# Reading a Two-Helix Interface: A Minibinder on a YopX-Domain Protein

Our target is a YopX protein domain-containing protein from Bacillaceae; the sequence may be one domain of it.

Target sequence: MNTNNSNNNSCVKEELIPWQPTKSLKGNNTYDFNMIEMERHNDYLKISFEDHYGNIVDVFYRDLNNLCPLEYCVWAFRYSTELGSIHLNNRDIKGVNVDQDSVCFYKAKNSVYVSEFDENPIANKVVFPEVEHHLFITGDEIFEVIANYEPEFVERKK

Starting binder, 70 residues: SNLDFGFGDDDNDEYVIAAKRGLAKIYEKAAKRKGLDLDDPDDFAILDNMFADLVKNVKKAVDIHLAKKQ

Backbone model:
């Protein structure tokens, strides 16, 4: 902890690190992908994405290994549109999707969203040092998840 | 049975109170899902073994919080 800085954002920037957990979707920028479904159930959180070629990926947070002792499967999630998130534009993207067929998914380093949990005595990075901030970015939409485990990726066709 | 997680003496600190309540909820949820009785010492020991690392880490977070208070 820096003692002279009351706001970690001024000394340590939030960085979005590219994350390629699936290779089934075809495209290489946000406008090549659409979010088509979002479901919250007590036993899972599901988010589904498609390309322009009929390929679909279902992203599941199901906690099959009982890694999250909280009420449900994730700590939190949020949805915003691109214009609805302009106030978050200070996030640095580390690297670009230059490879063919690269999704625009990220993990945040120095996540501001995770740091909001520092005042939570149960769900915080001291108790769960493995906590991550996952971002799923498409054309006009951003979906973000705080979880202490990685989701499962289920590939299918339309 | 009163759930005692071995936290320090600052029972009036809101962070400590929230930590105790949060752990109690986690134990109660797990007991219900596994059909365990929180008032049975053998069943409670099962939960203690299951959550030993969680409780240790929550105590660590509480200790860090209390150190910041002076």
């Amino acid at each position: 902890m820096n003692t002279n800085n009351s706001n970690n954002n001024s000394c340590v920037k939030e960085e979005l690190i590219p994350w390629q957990p699936t290779k089934s979707l075809k495209g290489n920028n946000t406008y090549d992908f659409n979010m088509i479904e979002m479901e919250r159930h007590n036993d899972y959180l599901k988010i589904s994405f498609e390309d322009h070629y009929g390929n679909i990926v279902d992203v599941f947070y199901r906690d099959l290994n009982n890694l999250c002792p909280l009420e449900y499967c994730v700590w939190a999630f949020r949805y915003s549109t691109e214009l609805g998130s302009i106030h978050l534009n200070n996030r640095d993207i580390k690297g670009v999707n230059v490879d063919q067929d690269s999704v625009c998914f990220y993990k945040a380093k120095n996540s501001v969203y995770v740091s909001e949990f520092d005042e939570n005595p149960i769900a915080n990075k001291v108790v769960f040092p493995e906590v991550e901030h996952h971002l799923f970015i498409t054309g006009d939409e951003i979906f973000e998840v705080i979880a202490n485990y990685e989701p499962e990726f289920v590939e299918r066709k339309k | 049975s009163n759930l005692d997680f071995g936290f320090g003496d600052d029972d009036n600190d809101e962070y400590v109170i929230a930590a105790k309540r949060g752990l109690a909820k986690i134990y109660e949820k797990a007991a219900k899902r596994k059909g365990l009785d929180l008032d049975d010492p053998d069943d409670f020991a099962i939960l203690d073994n299951m959550f030993a690392d969680l409780v240790k880490n929550v105590k660590k977070a509480v200790d860090i919080h209390l150190a910041k208070k002076q």

All the structures and binding effects discussed here are computed predictions; none has been measured.

How does the starting design sit? Two binder helices lie against target loops. On helix 1, Tyr15, Ala18 and Ala19 touch the target's Pro121, Tyr15 also reaches Glu119, and Leu23 meets Ile122. Further along, Lys25 forms a salt bridge with the target's Glu71, while Lys29's side chain hydrogen-bonds to the backbone of Leu70 and Glu71. On helix 2, Leu54 rests on the target's Pro69 and Phe128, Asn57 hydrogen-bonds to the backbone of Val127, Val58 covers Ile122 and Val127, and Lys60, Ala61 and Ile64 line Val126.

Each step tries one or two swaps on the running best, which at first is this design.

## Step 1: A18G with A61S

I'm worried that A18G and A61S, made together, might wreck binding. Should I be?

Prediction: No, they should enhance it, and both are carried forward.

On helix 1, Ala18 gives up most of its contact with the target's Pro121 on becoming glycine. On helix 2, Ser61 keeps Ala61's contact with Val126 and adds a hydrogen bond to Asn124, which Tyr15 now also bonds. The new polar contacts may help, but the pair is untested separately.

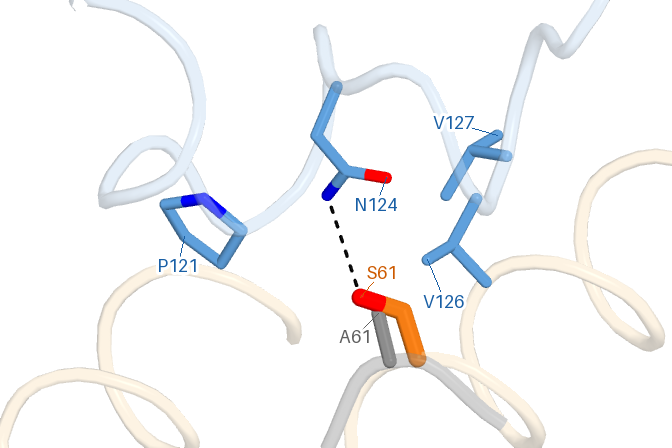
A61S in close-up, with the old side chain gray, the new one orange and the target's Pro121, Asn124, Val126 and Val127 blue. The close-ups each come from a single predicted structure, whose polar contacts are dashed; the text goes by what most predictions agree on, which may be fewer bonds.

## Step 2: A19Y with K25R

Do A19Y and K25R, both on helix 1, raise, lower or preserve binding to the target?

Prediction: They lower it, by a large margin, so the running best stands.

Arg25 keeps Lys25's salt bridge with the target's Glu71, as its positive charge allows. Tyr19 now rests on Pro121, which Ala19 only grazed. Meanwhile Tyr15 loses Glu119, Asn120 and its hydrogen bond to Asn124. Perhaps the bulky Tyr19 crowds it out, though the swaps came as a pair.

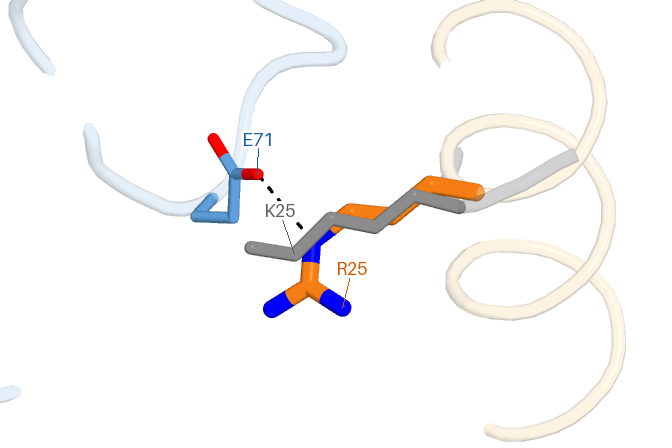
K25R in close-up, beside the target's Glu71.

## Step 3: G22A with L23H

Do G22A and L23H weaken the interaction between the binder and the target?

Prediction: Yes, they weaken it, and neither is kept.

On helix 1, Leu23 covers the target's Ile122; His23 holds no steady contact. Ala22 and Ile26 pick up Ile122 instead, while Val58 lets go of it. A likely reason is that histidine is too polar to replace leucine against a greasy isoleucine, though G22A may also contribute.

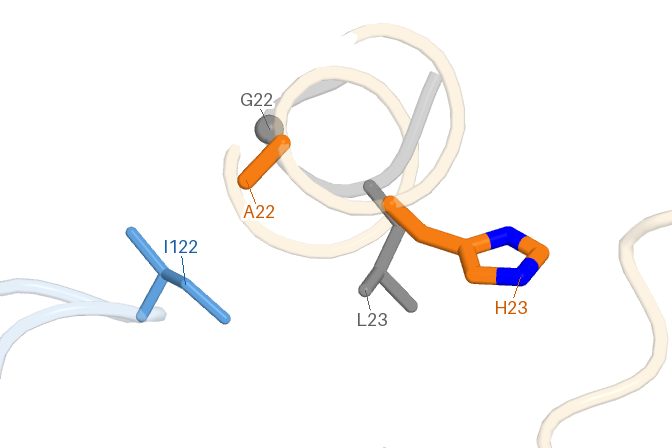
G22A and L23H in close-up, near the target's Ile122.

## Step 4: I26A with L54E

Gain, loss or no change from I26A and L54E?

Prediction: Loss, and a large one; the running best is unchanged.

On helix 1, Ala26 still touches the target's Pro69, as Ile26 did, but with a smaller side chain. On helix 2, Glu54 keeps Phe128 and loses Pro69. Val58 also loses Ile122. Placing a negative charge against nonpolar residues is a plausible cause, but the trimmed Ile26 could share the blame.

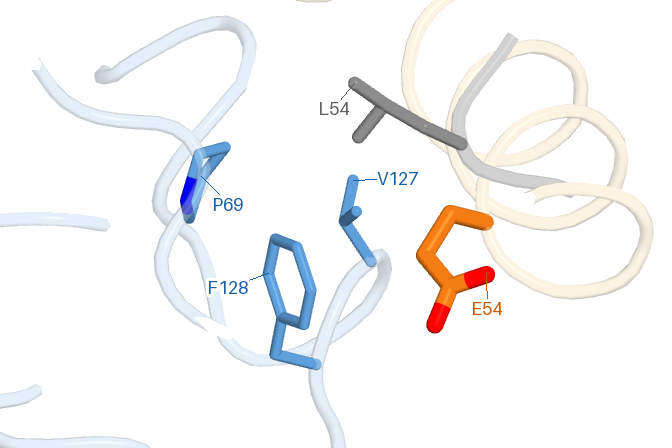
L54E in close-up, with the target's Pro69, Val127 and Phe128.

## Step 5: S61Y

Categorise S61Y: affinity-enhancing, affinity-reducing or affinity-neutral?

Prediction: Affinity-reducing, and strongly so. Ser61 stays.

In the running best, this helix 2 serine hydrogen-bonds to the target's Asn124 and rests on Val126. With Tyr61 the model settles on no reliable pose, so there are no new contacts to read. Perhaps a broad aromatic ring fits poorly here, but that remains a guess.

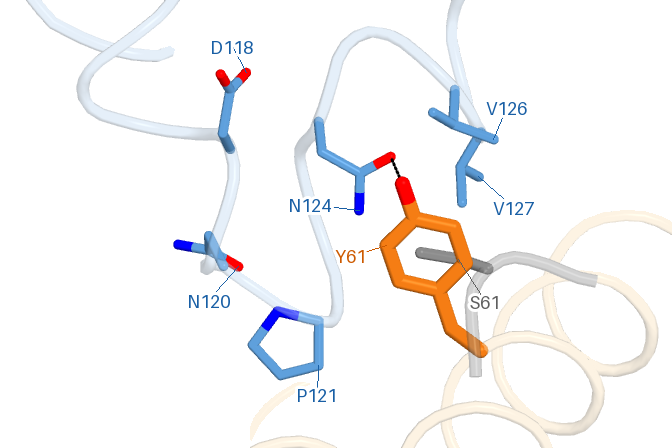
S61Y in close-up, with the target's Asp118, Asn120, Pro121, Asn124, Val126 and Val127.

## Step 6: S61R with I64L

Hey, S61R plus I64L: good idea or bad idea for binding?

Prediction: Neither, really. Binding holds about steady, and the swaps are not adopted.

Arg61 swaps serine's hydrogen bond for a salt bridge with the target's Glu119 and a side-chain hydrogen bond to the backbone of Asp118. Leu64, also on helix 2, touches Val126 just as Ile64 did. Tyr15 trades its bond to Asn124 for one to the backbone of Asn120. New polar contacts may simply be offsetting lost ones.

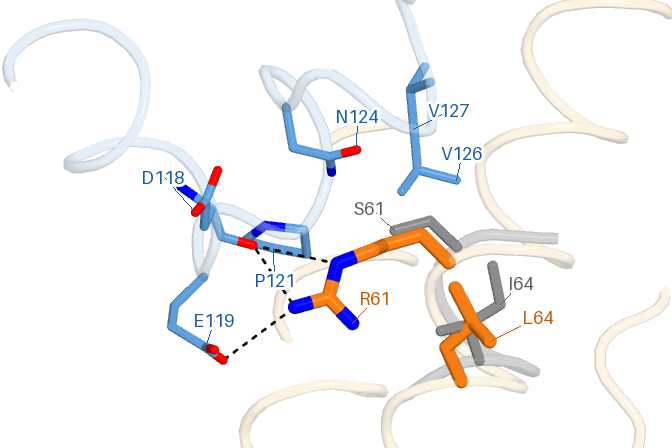
S61R and I64L in close-up, with the target's Asp118, Glu119, Pro121, Asn124, Val126 and Val127.

## Step 7: K60Q

I'm worried K60Q might wreck binding. Should I be?

Prediction: No, it seems to leave binding about where it was. Lys60 remains in the running best.

On helix 2, both Lys60 and Gln60 rest on the target's Val126. Valine is uncharged, so losing lysine's positive charge probably costs little at this contact.

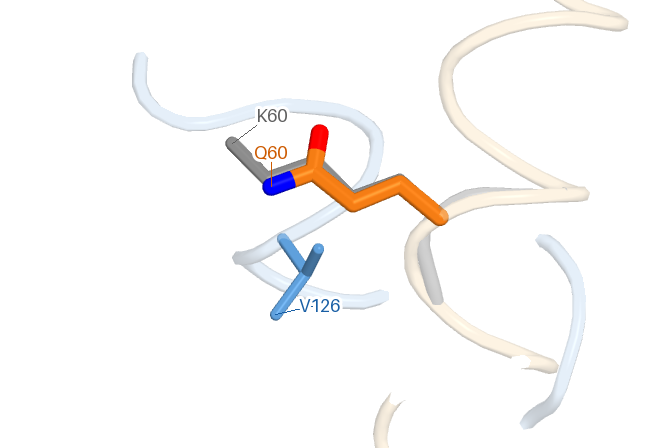
K60Q in close-up, against the target's Val126.

## Step 8: V58I

Does V58I raise, lower or preserve binding to the target?

Prediction: It roughly preserves it, and the running best keeps Val58.

Ile58 covers the same target residues from helix 2 as Val58 did, Ile122 and Val127. Across on helix 1, Leu23 loses Ile122. The two side chains are both nonpolar and close in size, which probably explains the small effect.

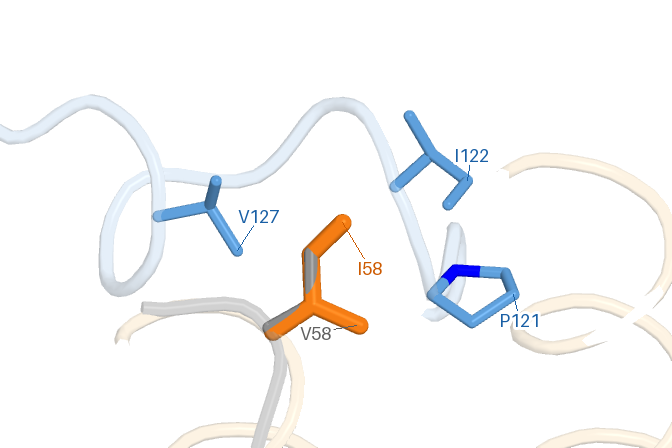
V58I in close-up, with the target's Pro121, Ile122 and Val127.

## Step 9: K29N with S61P

Do K29N and S61P weaken the interaction between the binder and the target?

Prediction: Yes, they weaken it, and both are dropped.

On helix 1, Asn29 loses Lys29's hydrogen bond to the backbone of the target's Glu71 and only grazes that residue. On helix 2, Pro61 loses the bond to Asn124 and most of the contact with Val126. Tyr15 also loses Glu119, Asn120 and Asn124. Proline fits poorly within a helix, a possible cause that this pairing cannot isolate.

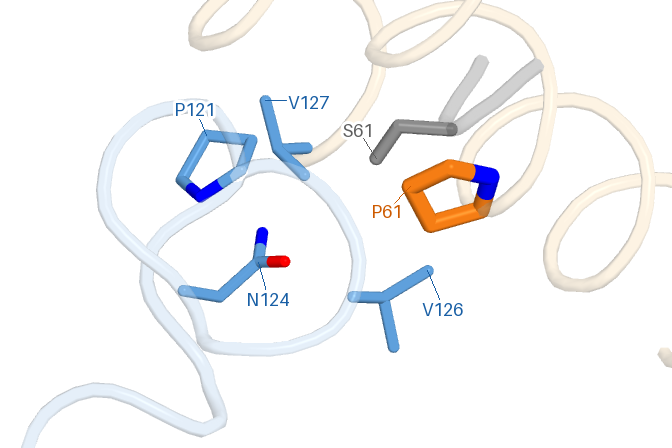
S61P in close-up, with the target's Pro121, Asn124, Val126 and Val127.

## Step 10: I26L with S61H

Gain, loss or no change from I26L and S61H?

Prediction: Loss, again a large one. Ile26 and Ser61 stay.

Before the swaps, Ile26 on helix 1 touches the target's Pro69, and Ser61 on helix 2 holds Asn124 and Val126. Afterward the model gives no dependable pose. The contacts therefore cannot explain the drop or tell us which swap matters more.

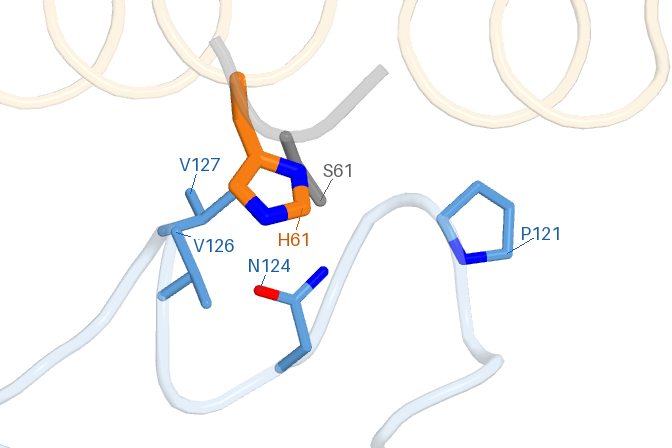
S61H in close-up, with the target's Pro121, Asn124, Val126 and Val127.

## Step 11: K29Y with L54I

Categorise K29Y and L54I as a pair: affinity-enhancing, affinity-reducing or affinity-neutral?

Prediction: About affinity-neutral, so the running best does not move.

Tyr29 still touches the target's Glu71 from helix 1 and hydrogen-bonds to it. On helix 2, Ile54 keeps leucine's contacts with Pro69 and Phe128, as a similar nonpolar side chain might. Lys25, however, loses its salt bridge with Glu71. Gains and losses may cancel here.

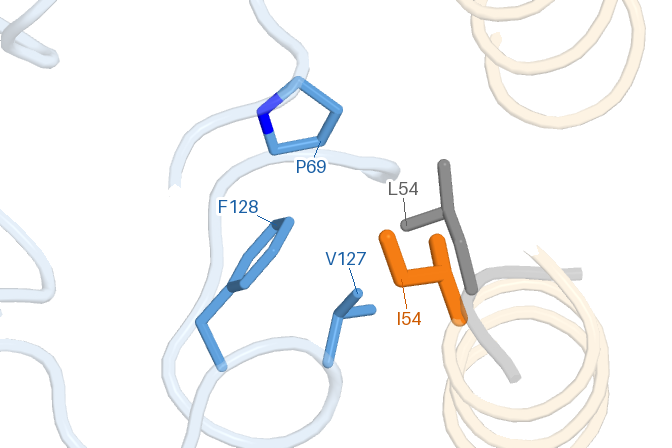
L54I in close-up, with the target's Pro69, Val127 and Phe128.

## Step 12: K29F

Hey, K29F: good idea or bad idea for binding?

Prediction: Neither. Binding stays about level, and Lys29 is retained.

Phe29 gives up the hydrogen bond to the backbone of the target's Glu71 but still rests on that residue. The remaining contact may make up for the missing bond.

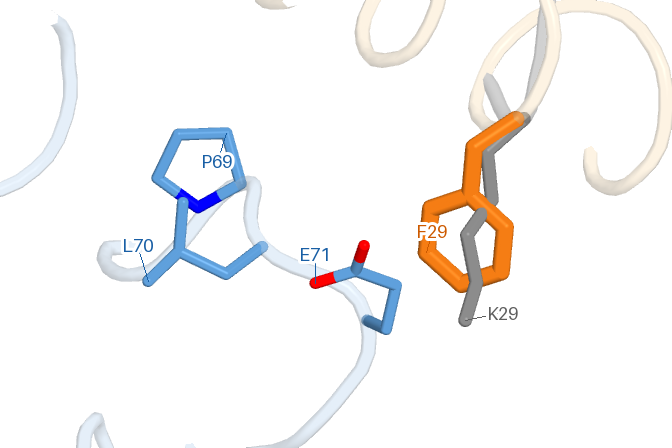
K29F in close-up, the old binder laid onto the new pose, with the target's Pro69, Leu70 and Glu71.

## Step 13: F51V

I'm worried F51V might wreck binding. Should I be?

Prediction: Yes, binding is predicted to worsen, and Phe51 stays.

On helix 2, Phe51 only grazes the target's Pro69, and Val51 makes no steady contact at all. Ile26 loses Pro69 too, though Ala19 gains Pro121. Valine is smaller than phenylalanine, so it may leave this edge underfilled.

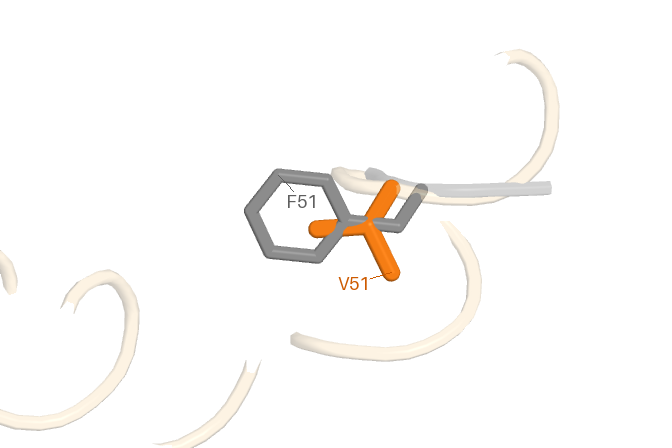
F51V in close-up, the old binder laid onto the new pose, with no target residue close enough to be drawn.

## Step 14: L54W with S61Q

Do L54W and S61Q raise, lower or preserve binding to the target?

Prediction: They lower it, by a wide margin, and neither goes forward.

Both sit on helix 2. Leu54 had rested on the target's Pro69 and Phe128, and Ser61 on Val126 with a bond to Asn124. No trustworthy pose emerges for the new pair, so the contacts leave the cause open. Tryptophan's bulk is one suspect.

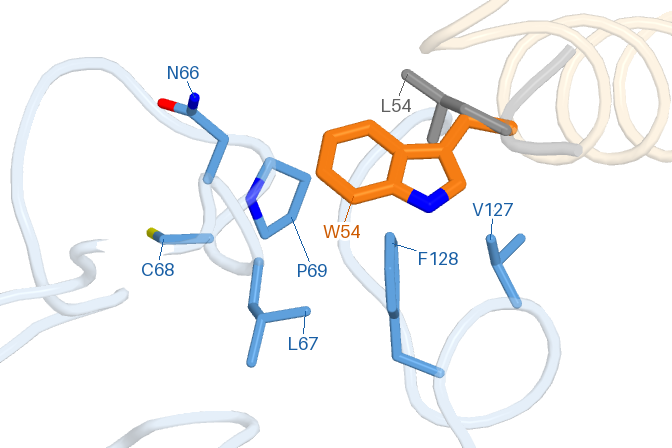
L54W in close-up, with the target's Asn66, Leu67, Cys68, Pro69, Val127 and Phe128.

## Step 15: K29L

Does K29L weaken the interaction between the binder and the target?

Prediction: No, the interaction tightens, and Leu29 joins the running best.

Leu29 loses lysine's hydrogen bond to the backbone of the target's Glu71 but still rests on that residue. Nearby on helix 1, Arg33's side chain gains a bond to the backbone of Leu70, which may help. Being nonpolar cannot be the whole story, since K29F changed little.

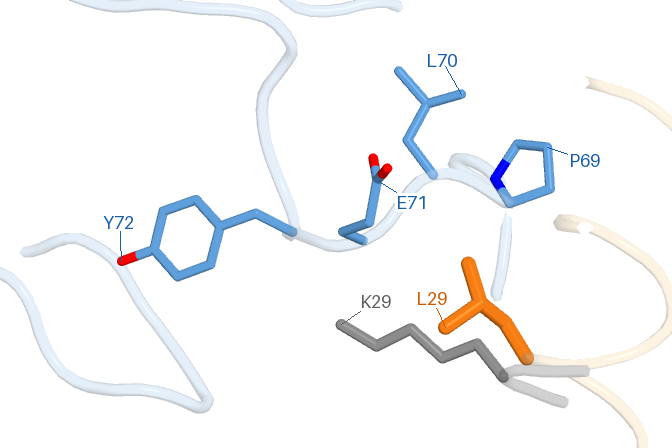
K29L in close-up, with the target's Pro69, Leu70, Glu71 and Tyr72.

## Step 16: Y15F with L54M

Gain, loss or no change from Y15F and L54M?

Prediction: Gain, and both swaps are carried forward.

On helix 1, Phe15 keeps the target's Asn120 and Pro121 but drops Glu119 and the hydrogen bond to Asn124. On helix 2, Met54 stays on Phe128. Ile26 adds Ile122, and Phe51 now rests on Pro69. This extra nonpolar contact may outweigh the lost bond, but the two swaps cannot be separated.

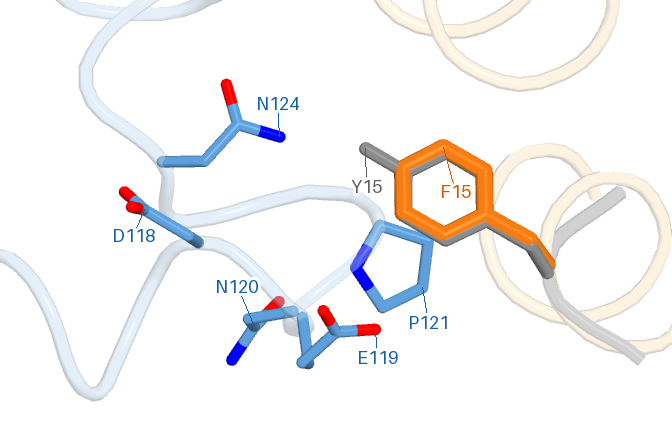
Y15F in close-up, with the target's Asp118, Glu119, Asn120, Pro121 and Asn124.

## Where the running best ends up

The overall best is the design from step 16, predicted to bind far better than the start. It carries Y15F, A18G, K29L, L54M and A61S.

Final binder: SNLDFGFGDDDNDEFVIGAKRGLAKIYELAAKRKGLDLDDPDDFAILDNMFADMVKNVKKSVDIHLAKKQ

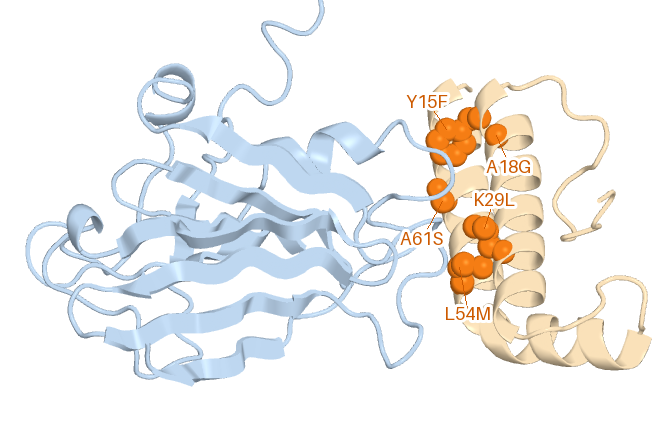
The whole final complex, target pale blue and binder pale orange, with the side chains that differ from the start as orange spheres.

## What does this target want from a binder?

The predictions favor a mostly nonpolar surface across both helices. On helix 1, Phe15, Leu23 and Ile26 cover the target's Pro69, Asn120, Pro121 and Ile122. On helix 2, Phe51, Met54, Val58 and Ile64 cover Pro69, Ile122, Val126, Val127 and Phe128. Phe51 has the clearest support, because its swap to valine was tested alone and lost ground. Position 54 seems to accept leucine, isoleucine or methionine; glutamate and tryptophan both fared badly, each alongside another swap.

Position 61 favors a small polar side chain that can reach Asn124. Tyrosine there fails alone; proline, histidine and glutamine fail only in pairs, and arginine, also paired, roughly holds level. At position 29, leucine is the best tried, and lysine's hydrogen bond appears dispensable.

A few polar contacts complete the picture: Lys25 with Glu71, and Arg33 and Asn57 with target backbone. No swap tested Arg33 or Asn57, and Lys25's salt bridge vanished once without a clear cost, so their value is presumed. Position 60 tolerates glutamine.

What should a designer avoid? The predictions advise against a bulky aromatic at 61, and, with less certainty, a charge at 54, histidine at 23 or tyrosine at 19.